The target was an HTH domain-containing protein from Enterobacterales.

Target sequence: MASRRKSELEQMVIEVLKRSKEPLSLLKITEKIIEVAPSLLRGATPSNSLYSIIYKREKRREADGDAAVFLRLNKGRLVYYTLADKKK

Starting nanobody, numbered sequentially along the chain: QVQLVESGGGVVQAGGSLRLSCAASGSTFDIIFAAWYRQAPGNVRRLVAAIMISRNLPNYEDSVRGRFTISRDNAENTVSLQMNSLKPEDTAIYYCNVVYSDSGTGELDSSWGQGTQVTVSS

The two are predicted to dock like this:
């Protein structure tokens, strides 16, 4: 059963990405969430926690046949995120 | 910047109730997330209750679940914490926190209230 905190965290990631003019690295998303809603990210490795939640929830959507929420963009070794349906 | 005004704190006997309110004001904004934190003497500020507005789903620290209720007033930019069955361990300064979207800049930002004291006597 998914935690309400994990659902809240994912929704906050969506709100951050909605408001960004460009795709963001996981580190940048993490920094913004800690700045505005630190209660959603606790522990020594907050960006790893964020990655795990995004990954698990996308995997569940894929398994259920639901549309992806996030788009992962690779630029060399760097990874960025945006919303799957965001228009430029 | 959104300004928060907290009210409803005070002194109450164990077993009693208090209702905290947090009124948000400022230029055009949309509240995304609201939370109440508390800080007891000698301790760090800790989450008590939170609500993600778009989902209207509250979340609570285990020690207050079933006793406290976070809610948003339908007509207002006001977030409340109903605290029932209060215990001496609930004694703390309670802080309201709001994450909002600023209509002017389009960015997420947050504000904190000044804090309101809750004291529960045995």
């Amino acid at each position: 059963m998914a935690s309400r905190r994990k659902s809240e965290l994912e929704q906050m990631v969506i709100e951050v990405l909605k408001r960004s003019k460009e795709p963001l690295s996981l580190l940048k998303i993490t920094e913004k969430i800690i700045e505005v809603a630190p209660s959603l990210l606790r522990g020594a490795t907050p960006s790893n926690s964020l990655y795990s939640i995004i990954y698990k929830r996308e995997k569940r959507r894929e398994a259920d046949g639901d549309a992806a929420v996030f788009l992962r963009l690779n630029k060399g070794r760097l990874v960025y995120y945006t919303l799957a349906d965001k228009k430029k | 910047q959104v300004q928060l005004v907290e009210s409803g704190g005070g002194v109450v006997q164990a077993g009693g109730s208090l209702r905290l309110s947090c009124a948000a004001s400022g230029s055009t904004f949309d509240i995304i997330f609201a939370a109440w934190y508390r800080q007891a003497p000698g301790n760090v500020r800790r989450l008590v209750a939170a609500i993600m507005i778009s989902r209207n789903l509250p979340n609570y620290e285990d020690s207050v679940r079933g006793r406290f209720t976070i809610s948003r007033d339908n007509a207002e930019n006001t977030v409340s914490l109903q605290m029932n069955s209060l215990k001496p361990e609930d004694t703390a300064i309670y802080y309201c926190n709001v994450v909002y979207s600023d209509s002017g800049t389009g960015e997420l930002d947050s504000s904190w209230g000044q804090g309101t004291q809750v004291t529960v006597s045995s």

All structures and binding effects described here were computed, and experiments would be needed to confirm them.

## Mutant 1: L108P

Leu108, in the binder's CDR3, lay against the target's Glu15, Val16 and Arg19, and its backbone formed a hydrogen bond with the target's Lys32. Replacing it with proline had a strongly negative predicted effect, and the mutant could not be placed reliably on the target. Proline lacks both leucine's reach and a backbone NH, so it may have disturbed the side-chain contacts and the loop's backbone together.

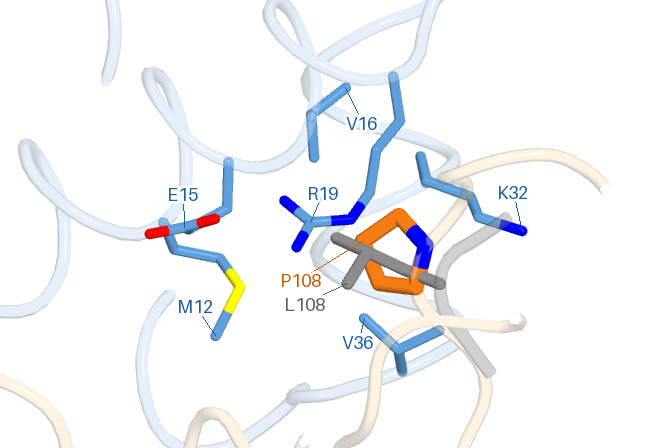
L108P overlaid on the earlier design's pose near target Glu15, Val16, Arg19 and Lys32, with the old side chain in gray, the new one in orange and target residues in blue. In every panel, a dashed line is a polar contact in that particular model; the text goes by what most predictions agree on, which may be fewer bonds.

## Mutant 2: L108G

Glycine was tried at the same position, removing the side chain that met the target's Glu15, Val16 and Arg19. The predicted effect was again strongly negative, with no dependable binding geometry. Glycine can still form backbone hydrogen bonds, which suggested that the leucine side chain itself mattered, although added loop flexibility may have contributed.

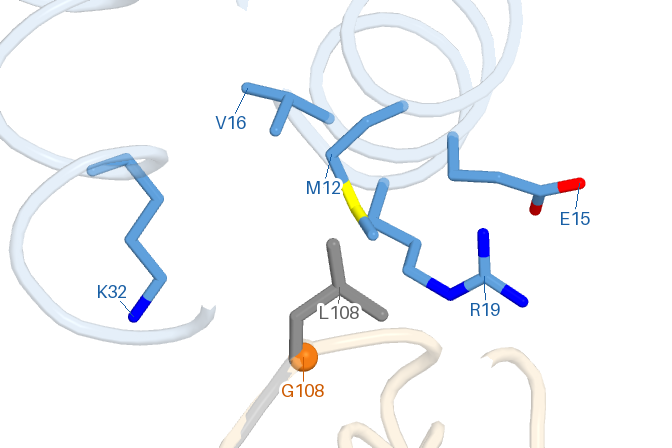
L108G overlaid on the earlier design's pose, with target Glu15, Val16, Arg19 and Lys32.

## Mutant 3: T28S

The binder's Thr28, in CDR1, had no persistent contact with the target. Its replacement by serine was predicted to be neutral, and the starting design remained the current lead. Ser28 also stayed clear of the interface, so the lost methyl group probably had little part in binding.

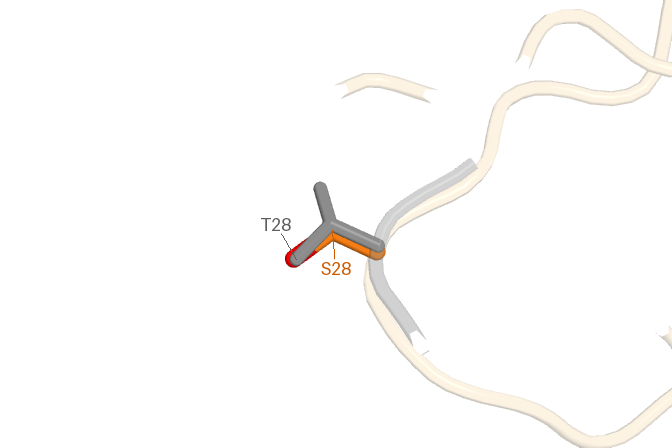
T28S, with no target residue near enough to be drawn.

## Mutant 4: F33V

This edit put valine in place of the binder's Phe33, a CDR1 residue whose ring rested on a hydrophobic patch formed by the target's Met12, Ala37 and Leu40. A large negative effect was predicted, and the arrangement of the complex became uncertain. Valine is hydrophobic too, but it was probably too short to reach across the patch.

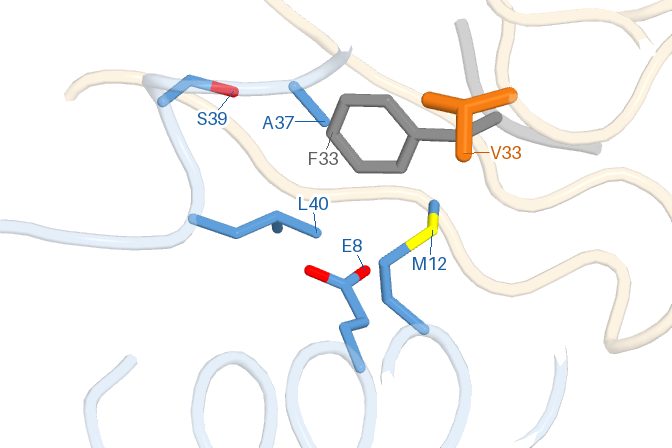
F33V beside target Met12, Ala37 and Leu40.

## Mutant 5: A50R

Ala50, in the binder's CDR2, only grazed the target's Glu8. With arginine in its place the predicted effect was positive, and the mutant became the current lead.

Arg50 formed a salt bridge with the target's Glu8, hydrogen-bonded to Ser39 and lay against Leu40. Its neighbours adjusted as well. The binder's Asn59 gained a hydrogen bond to Glu8, Phe33 exchanged its contact with Leu40 for one with Glu8, and Met52 exchanged Met12 for Ser7. The likely benefit was that a long, polar side chain reached hydrogen-bonding partners that alanine could not.

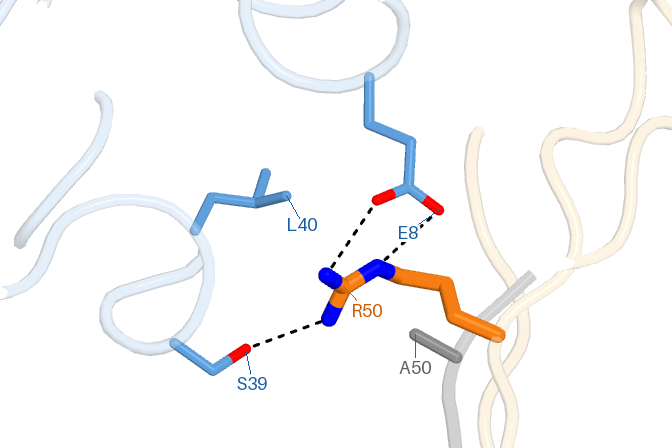
A50R with target Glu8, Ser39 and Leu40.

## Mutant 6: R50G

The binder's new Arg50, which linked the target's Glu8, Ser39 and Leu40, was next changed to glycine. Relative to the current lead, the predicted effect was strongly negative. Gly50 retained only a marginal contact with Glu8, and the binder's Asn59 lost its contact with the target's Arg4. Removing the side chain probably left a gap in the interface and deprived Glu8 and Ser39 of a partner.

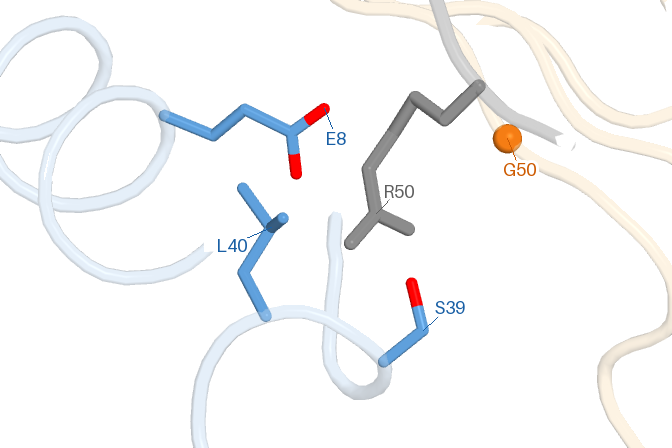
R50G with target Glu8, Ser39 and Leu40.

## Mutant 7: R50Q

Glutamine was also tested in place of the binder's Arg50, with its salt bridge to the target's Glu8 and hydrogen bond to Ser39. The predicted effect was negligible, and arginine was retained. Gln50 hydrogen-bonded to both Glu8 and Ser39, while the binder's Phe33 settled against the target's Ala37 and Leu40. Since a neutral amide served about as well, reach and hydrogen bonding appeared to matter more here than positive charge.

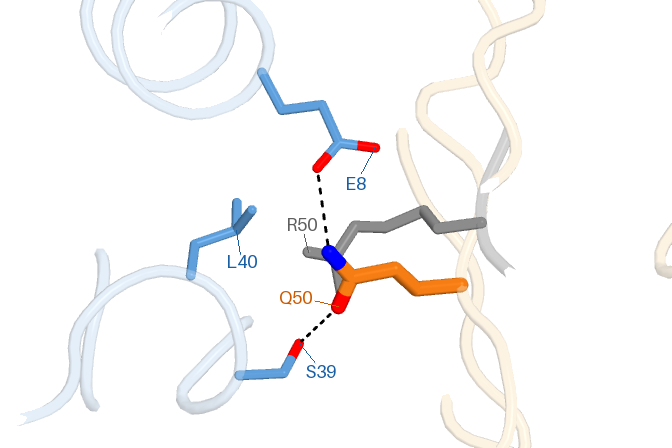
R50Q with target Glu8, Ser39 and Leu40.

## Mutant 8: L108R

In the current lead, the binder's Leu108 touched the target's Glu15, Val16, Arg19 and Val36 and kept its backbone hydrogen bond to Lys32. Substituting arginine produced a large negative effect in the prediction, and no trustworthy model of the complex emerged. Although Glu15 offered a possible charge partner, the site was also lined by valines and flanked by Arg19 and Lys32, which probably made it a poor home for a long cationic side chain.

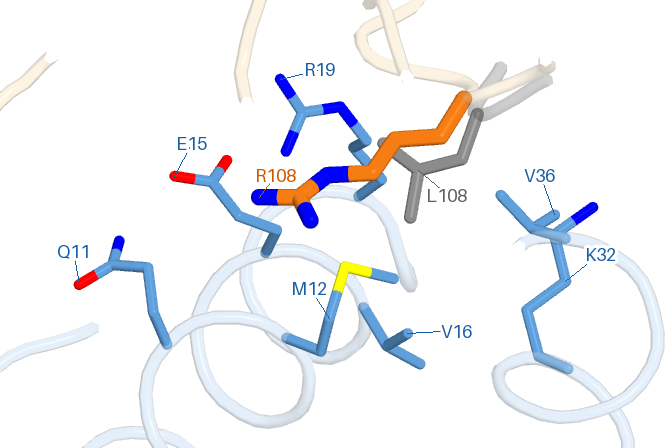
L108R overlaid on the earlier design's pose, with target Glu15, Val16, Arg19, Lys32 and Val36.

## Mutant 9: N59H

Asn59, in the binder's CDR2, leaned on the target's Arg4 and hydrogen-bonded to Glu8. For its exchange with histidine, the predicted effect was negative. His59 merely brushed the target's Met1, Arg4, Arg5 and Glu8, and a new contact between the binder's Arg65 and the target's Met1 did not compensate. The larger, more rigid ring apparently could not reproduce the amide's hydrogen bond.

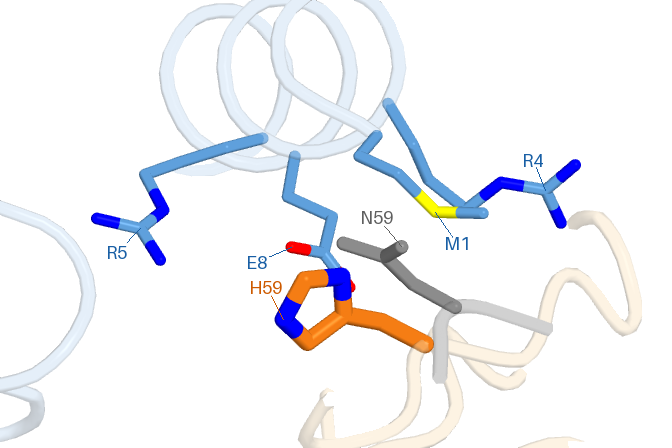
N59H with target Met1, Arg4, Arg5 and Glu8.

## Mutant 10: M52H

Histidine next replaced the binder's Met52, a CDR2 residue that lay along the target's helix at Ser7, Glu8 and Gln11. This edit had a negative predicted effect. His52 kept only the Gln11 contact, and farther away the binder's Ser110 lost a hydrogen bond to the backbone of the target's Val36. A flexible methionine probably followed the helix surface better than a shorter, flat ring.

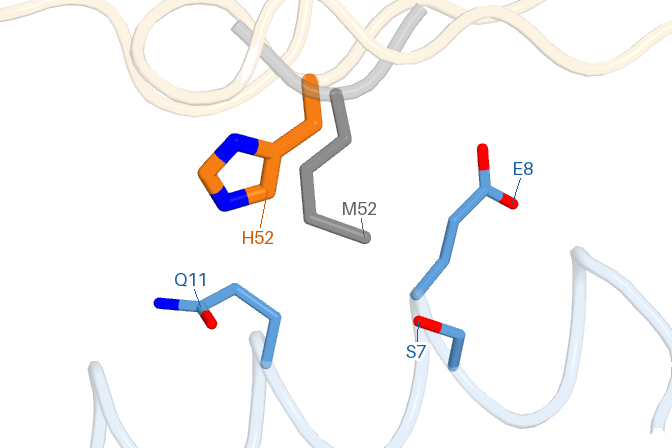
M52H with target Ser7, Glu8 and Gln11.

## Mutant 11: F33Y

The binder's Phe33, now touching the target's Glu8 and Met12, received a hydroxyl group by conversion to tyrosine. The effect was predicted to be negative. Tyr33 contacted the target's Met12, Ala37 and Leu40 and hydrogen-bonded to Ser39, but the binder's Arg50 lost its own hydrogen bond to Ser39, and Tyr37 no longer rested against that serine. The hydroxyl may therefore have displaced existing interactions while bringing a polar group into a largely hydrophobic patch.

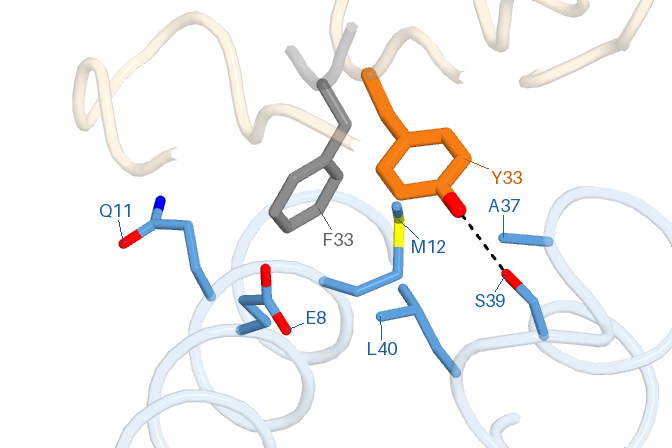
F33Y with target Glu8, Met12, Ala37, Ser39 and Leu40.

## Mutant 12: R55K

Arg55, in the binder's CDR2, sat near the target's Arg57, another positive charge. Changing it to lysine left predicted binding essentially unchanged, and the edit was not kept. Lys55 made only glancing contact with the target's Gln11. Neither basic side chain seemed to contribute much in this setting.

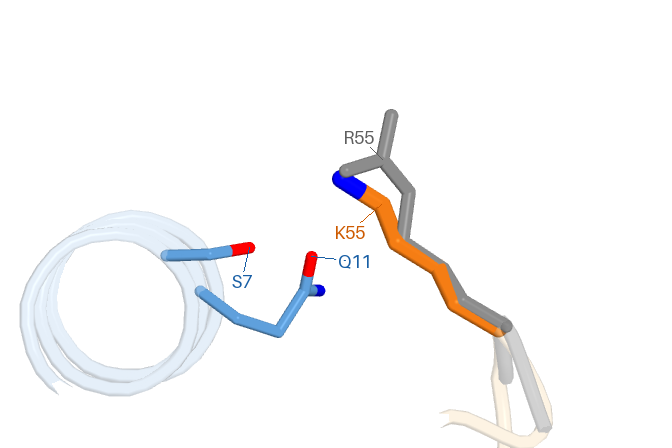
R55K near target Ser7 and Gln11.

## Mutant 13: V99I

The binder's Val99, in CDR3, contacted the target's Met12 and Val36, and isoleucine lengthened it by one carbon. The predicted effect was neutral, so valine stayed. Ile99 kept those contacts and also reached the target's Ala37, while the binder's Arg50 lost some close contact with Glu8. The site evidently tolerated a slightly larger aliphatic residue without rewarding it.

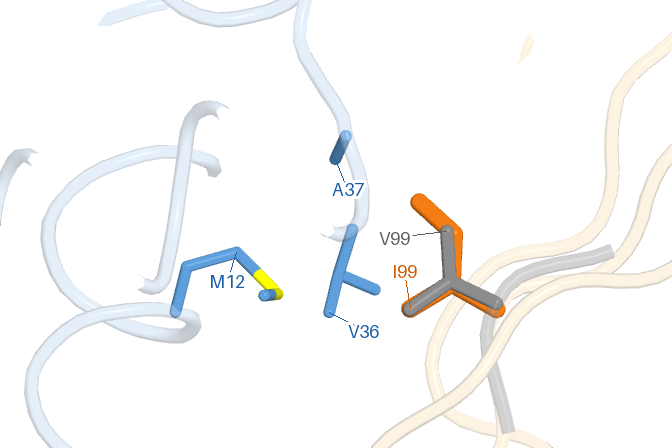
V99I with target Met12, Val36 and Ala37.

## Mutant 14: G106L

Leucine was introduced at the binder's Gly106, a CDR3 position only just in contact with the target's Arg19. No appreciable effect was predicted, and the current lead stood. Leu106 engaged Arg19 no more closely than glycine had, presumably because this part of the loop offered the side chain no target surface to cover.

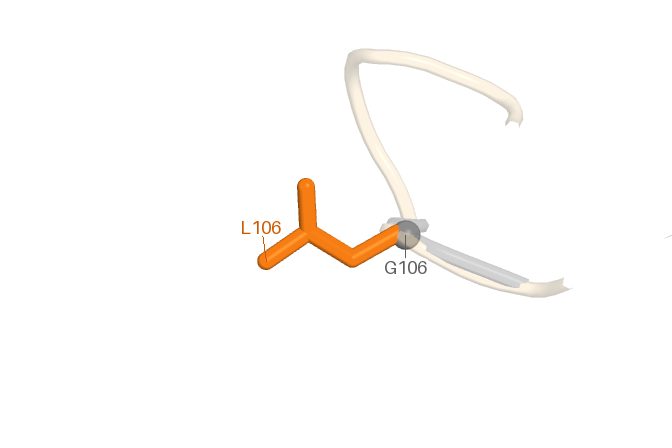
G106L, with no target residue within drawing distance.

## Mutant 15: L108S

Serine took the place of the binder's Leu108, which spanned the target's Glu15, Val16, Arg19 and Val36. The predicted effect was large and negative. Ser108 preserved the backbone hydrogen bond to the target's Lys32 but lost all of leucine's side-chain contacts. That bond alone was thus apparently insufficient, and the position seemed to depend on burying a sizeable hydrophobic group.

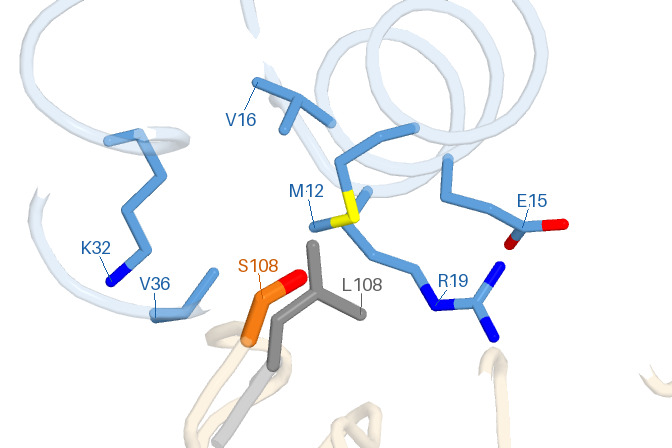
L108S with target Glu15, Val16, Arg19, Lys32 and Val36.

## Mutant 16: F33M

The binder's Phe33, in contact with the target's Glu8 and Met12, was changed to methionine. A positive effect was predicted, and this mutant, which also carried A50R, became the current lead.

Met33 lay against the target's Met12 and Leu40. Nearby, the binder's Ile32 gained contacts with Met12 and Arg19, and Met52 returned to Met12, although Tyr37 lost its close contact with Ser39. Methionine has the reach that valine lacked, carries no hydroxyl and bends where an aromatic ring cannot. It may therefore have let the surrounding binder residues close more snugly around the target's Met12.

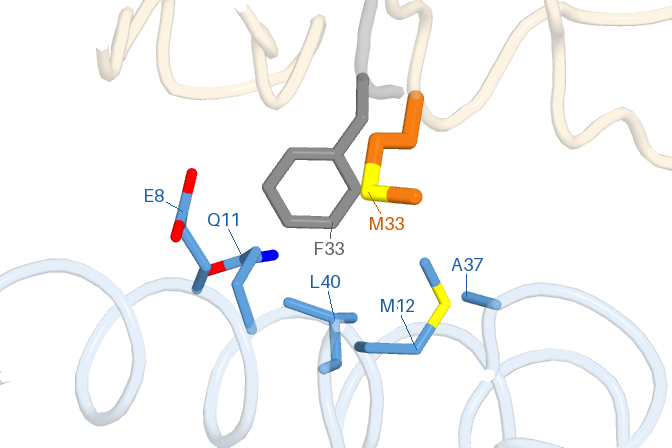
F33M with target Glu8, Met12, Ala37 and Leu40.

## Mutant 17: V99W

In the current lead, the binder's Val99 rested on the target's Val36. Tryptophan at this position had a strongly negative predicted effect and left the binding mode unresolved. Given that isoleucine had been tolerated, the likely problem was size, with the indole ring too bulky for the space beside the target's Met12 and Val36.

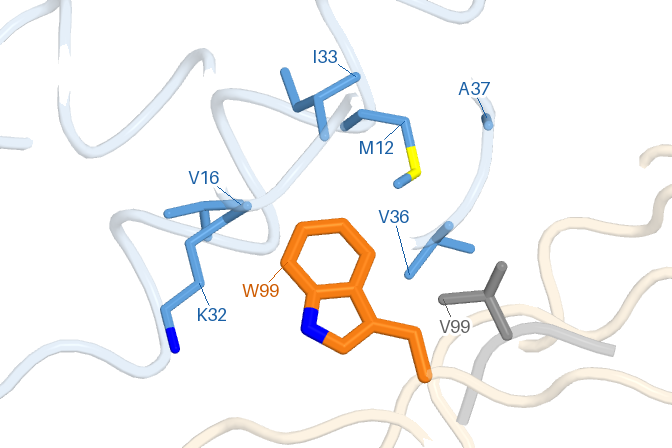
V99W with target Met12, Val16, Val36 and Ala37.

## Mutant 18: L108D

Aspartate replaced the binder's Leu108, which now touched the target's Val16, Arg19 and Lys32 and still made the backbone hydrogen bond to Lys32. The predicted effect proved strongly negative, and the mutant could not be positioned with any certainty. The nearby basic residues did not rescue an acidic side chain, probably because it gave up hydrophobic contact and placed a charge against Val16.

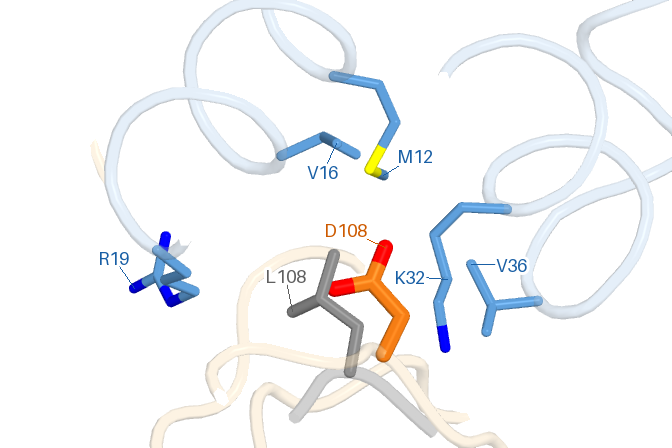
L108D overlaid on the earlier design's pose, with target Val16, Arg19, Lys32 and Val36.

## Mutant 19: L108I

The binder's Leu108, set against the target's Val16, Arg19 and Lys32, was exchanged for its isomer isoleucine. Here the predicted effect was positive, and the mutant became the current lead. Ile108 preserved those contacts and the backbone hydrogen bond to Lys32, and it added a contact with the target's Val36. Size and hydrophobicity were unchanged, so the gain probably came from the different branching, which may have fitted better between the target's helices.

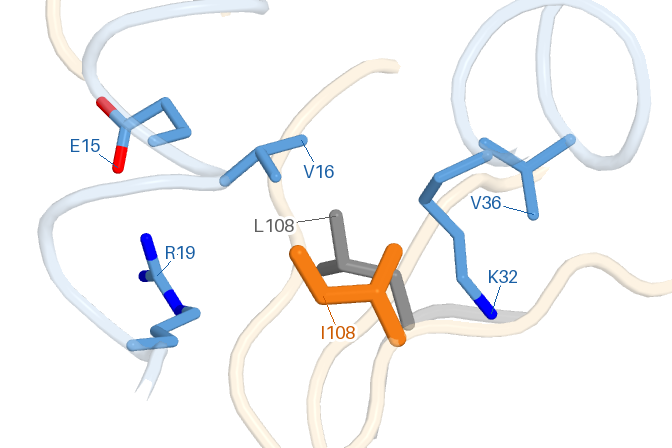
L108I with target Val16, Arg19, Lys32 and Val36.

## The final design and the target's preferences

The best design overall was F33M/A50R/L108I. Relative to the starting nanobody, the combined predicted effect was strongly positive, and the interface was modelled with confidence.

Final sequence: QVQLVESGGGVVQAGGSLRLSCAASGSTFDIIMAAWYRQAPGNVRRLVARIMISRNLPNYEDSVRGRFTISRDNAENTVSLQMNSLKPEDTAIYYCNVVYSDSGTGEIDSSWGQGTQVTVSS

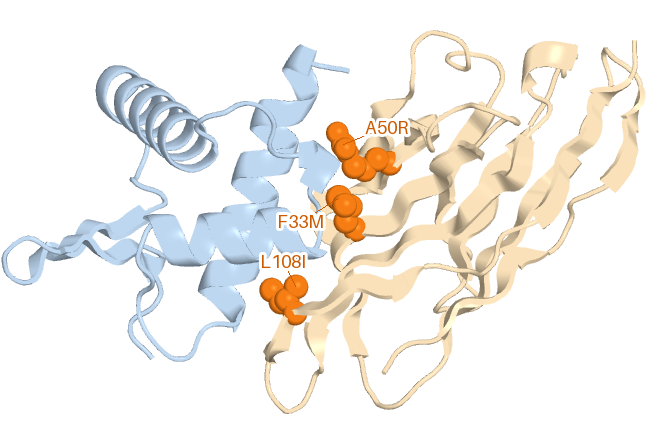
The final complex, with the target in pale blue, the binder in pale orange and the side chains changed by F33M/A50R/L108I as orange spheres.

The predictions favored a binder that covered the hydrophobic surface formed by the target's Met12, Val16, Val36, Ala37 and Leu40 with well-fitted aliphatic side chains. Binder position 108 was especially demanding. It needed a branched hydrophobic residue, with isoleucine preferred over leucine, while proline, glycine, serine, arginine and aspartate all carried large predicted penalties. Position 33 favored a long, flexible, nonpolar side chain, with methionine ahead of phenylalanine, tyrosine poorer and valine much poorer. Position 99 accepted valine or isoleucine but not the bulk of tryptophan.

Beside this surface, the target's Glu8 and Ser39 called for a long hydrogen-bonding side chain at binder position 50, where arginine and glutamine performed similarly. The binder's Asn59, which also bonded to Glu8, and Met52, which lay along the same helix, were both preferred to histidine. The edits tried at positions 28, 55 and 106 made little difference. Overall, the predictions favored keeping polar partners for Glu8 and Ser39, and avoiding shortened, oversized or polar side chains at the hydrophobic positions 33, 99 and 108.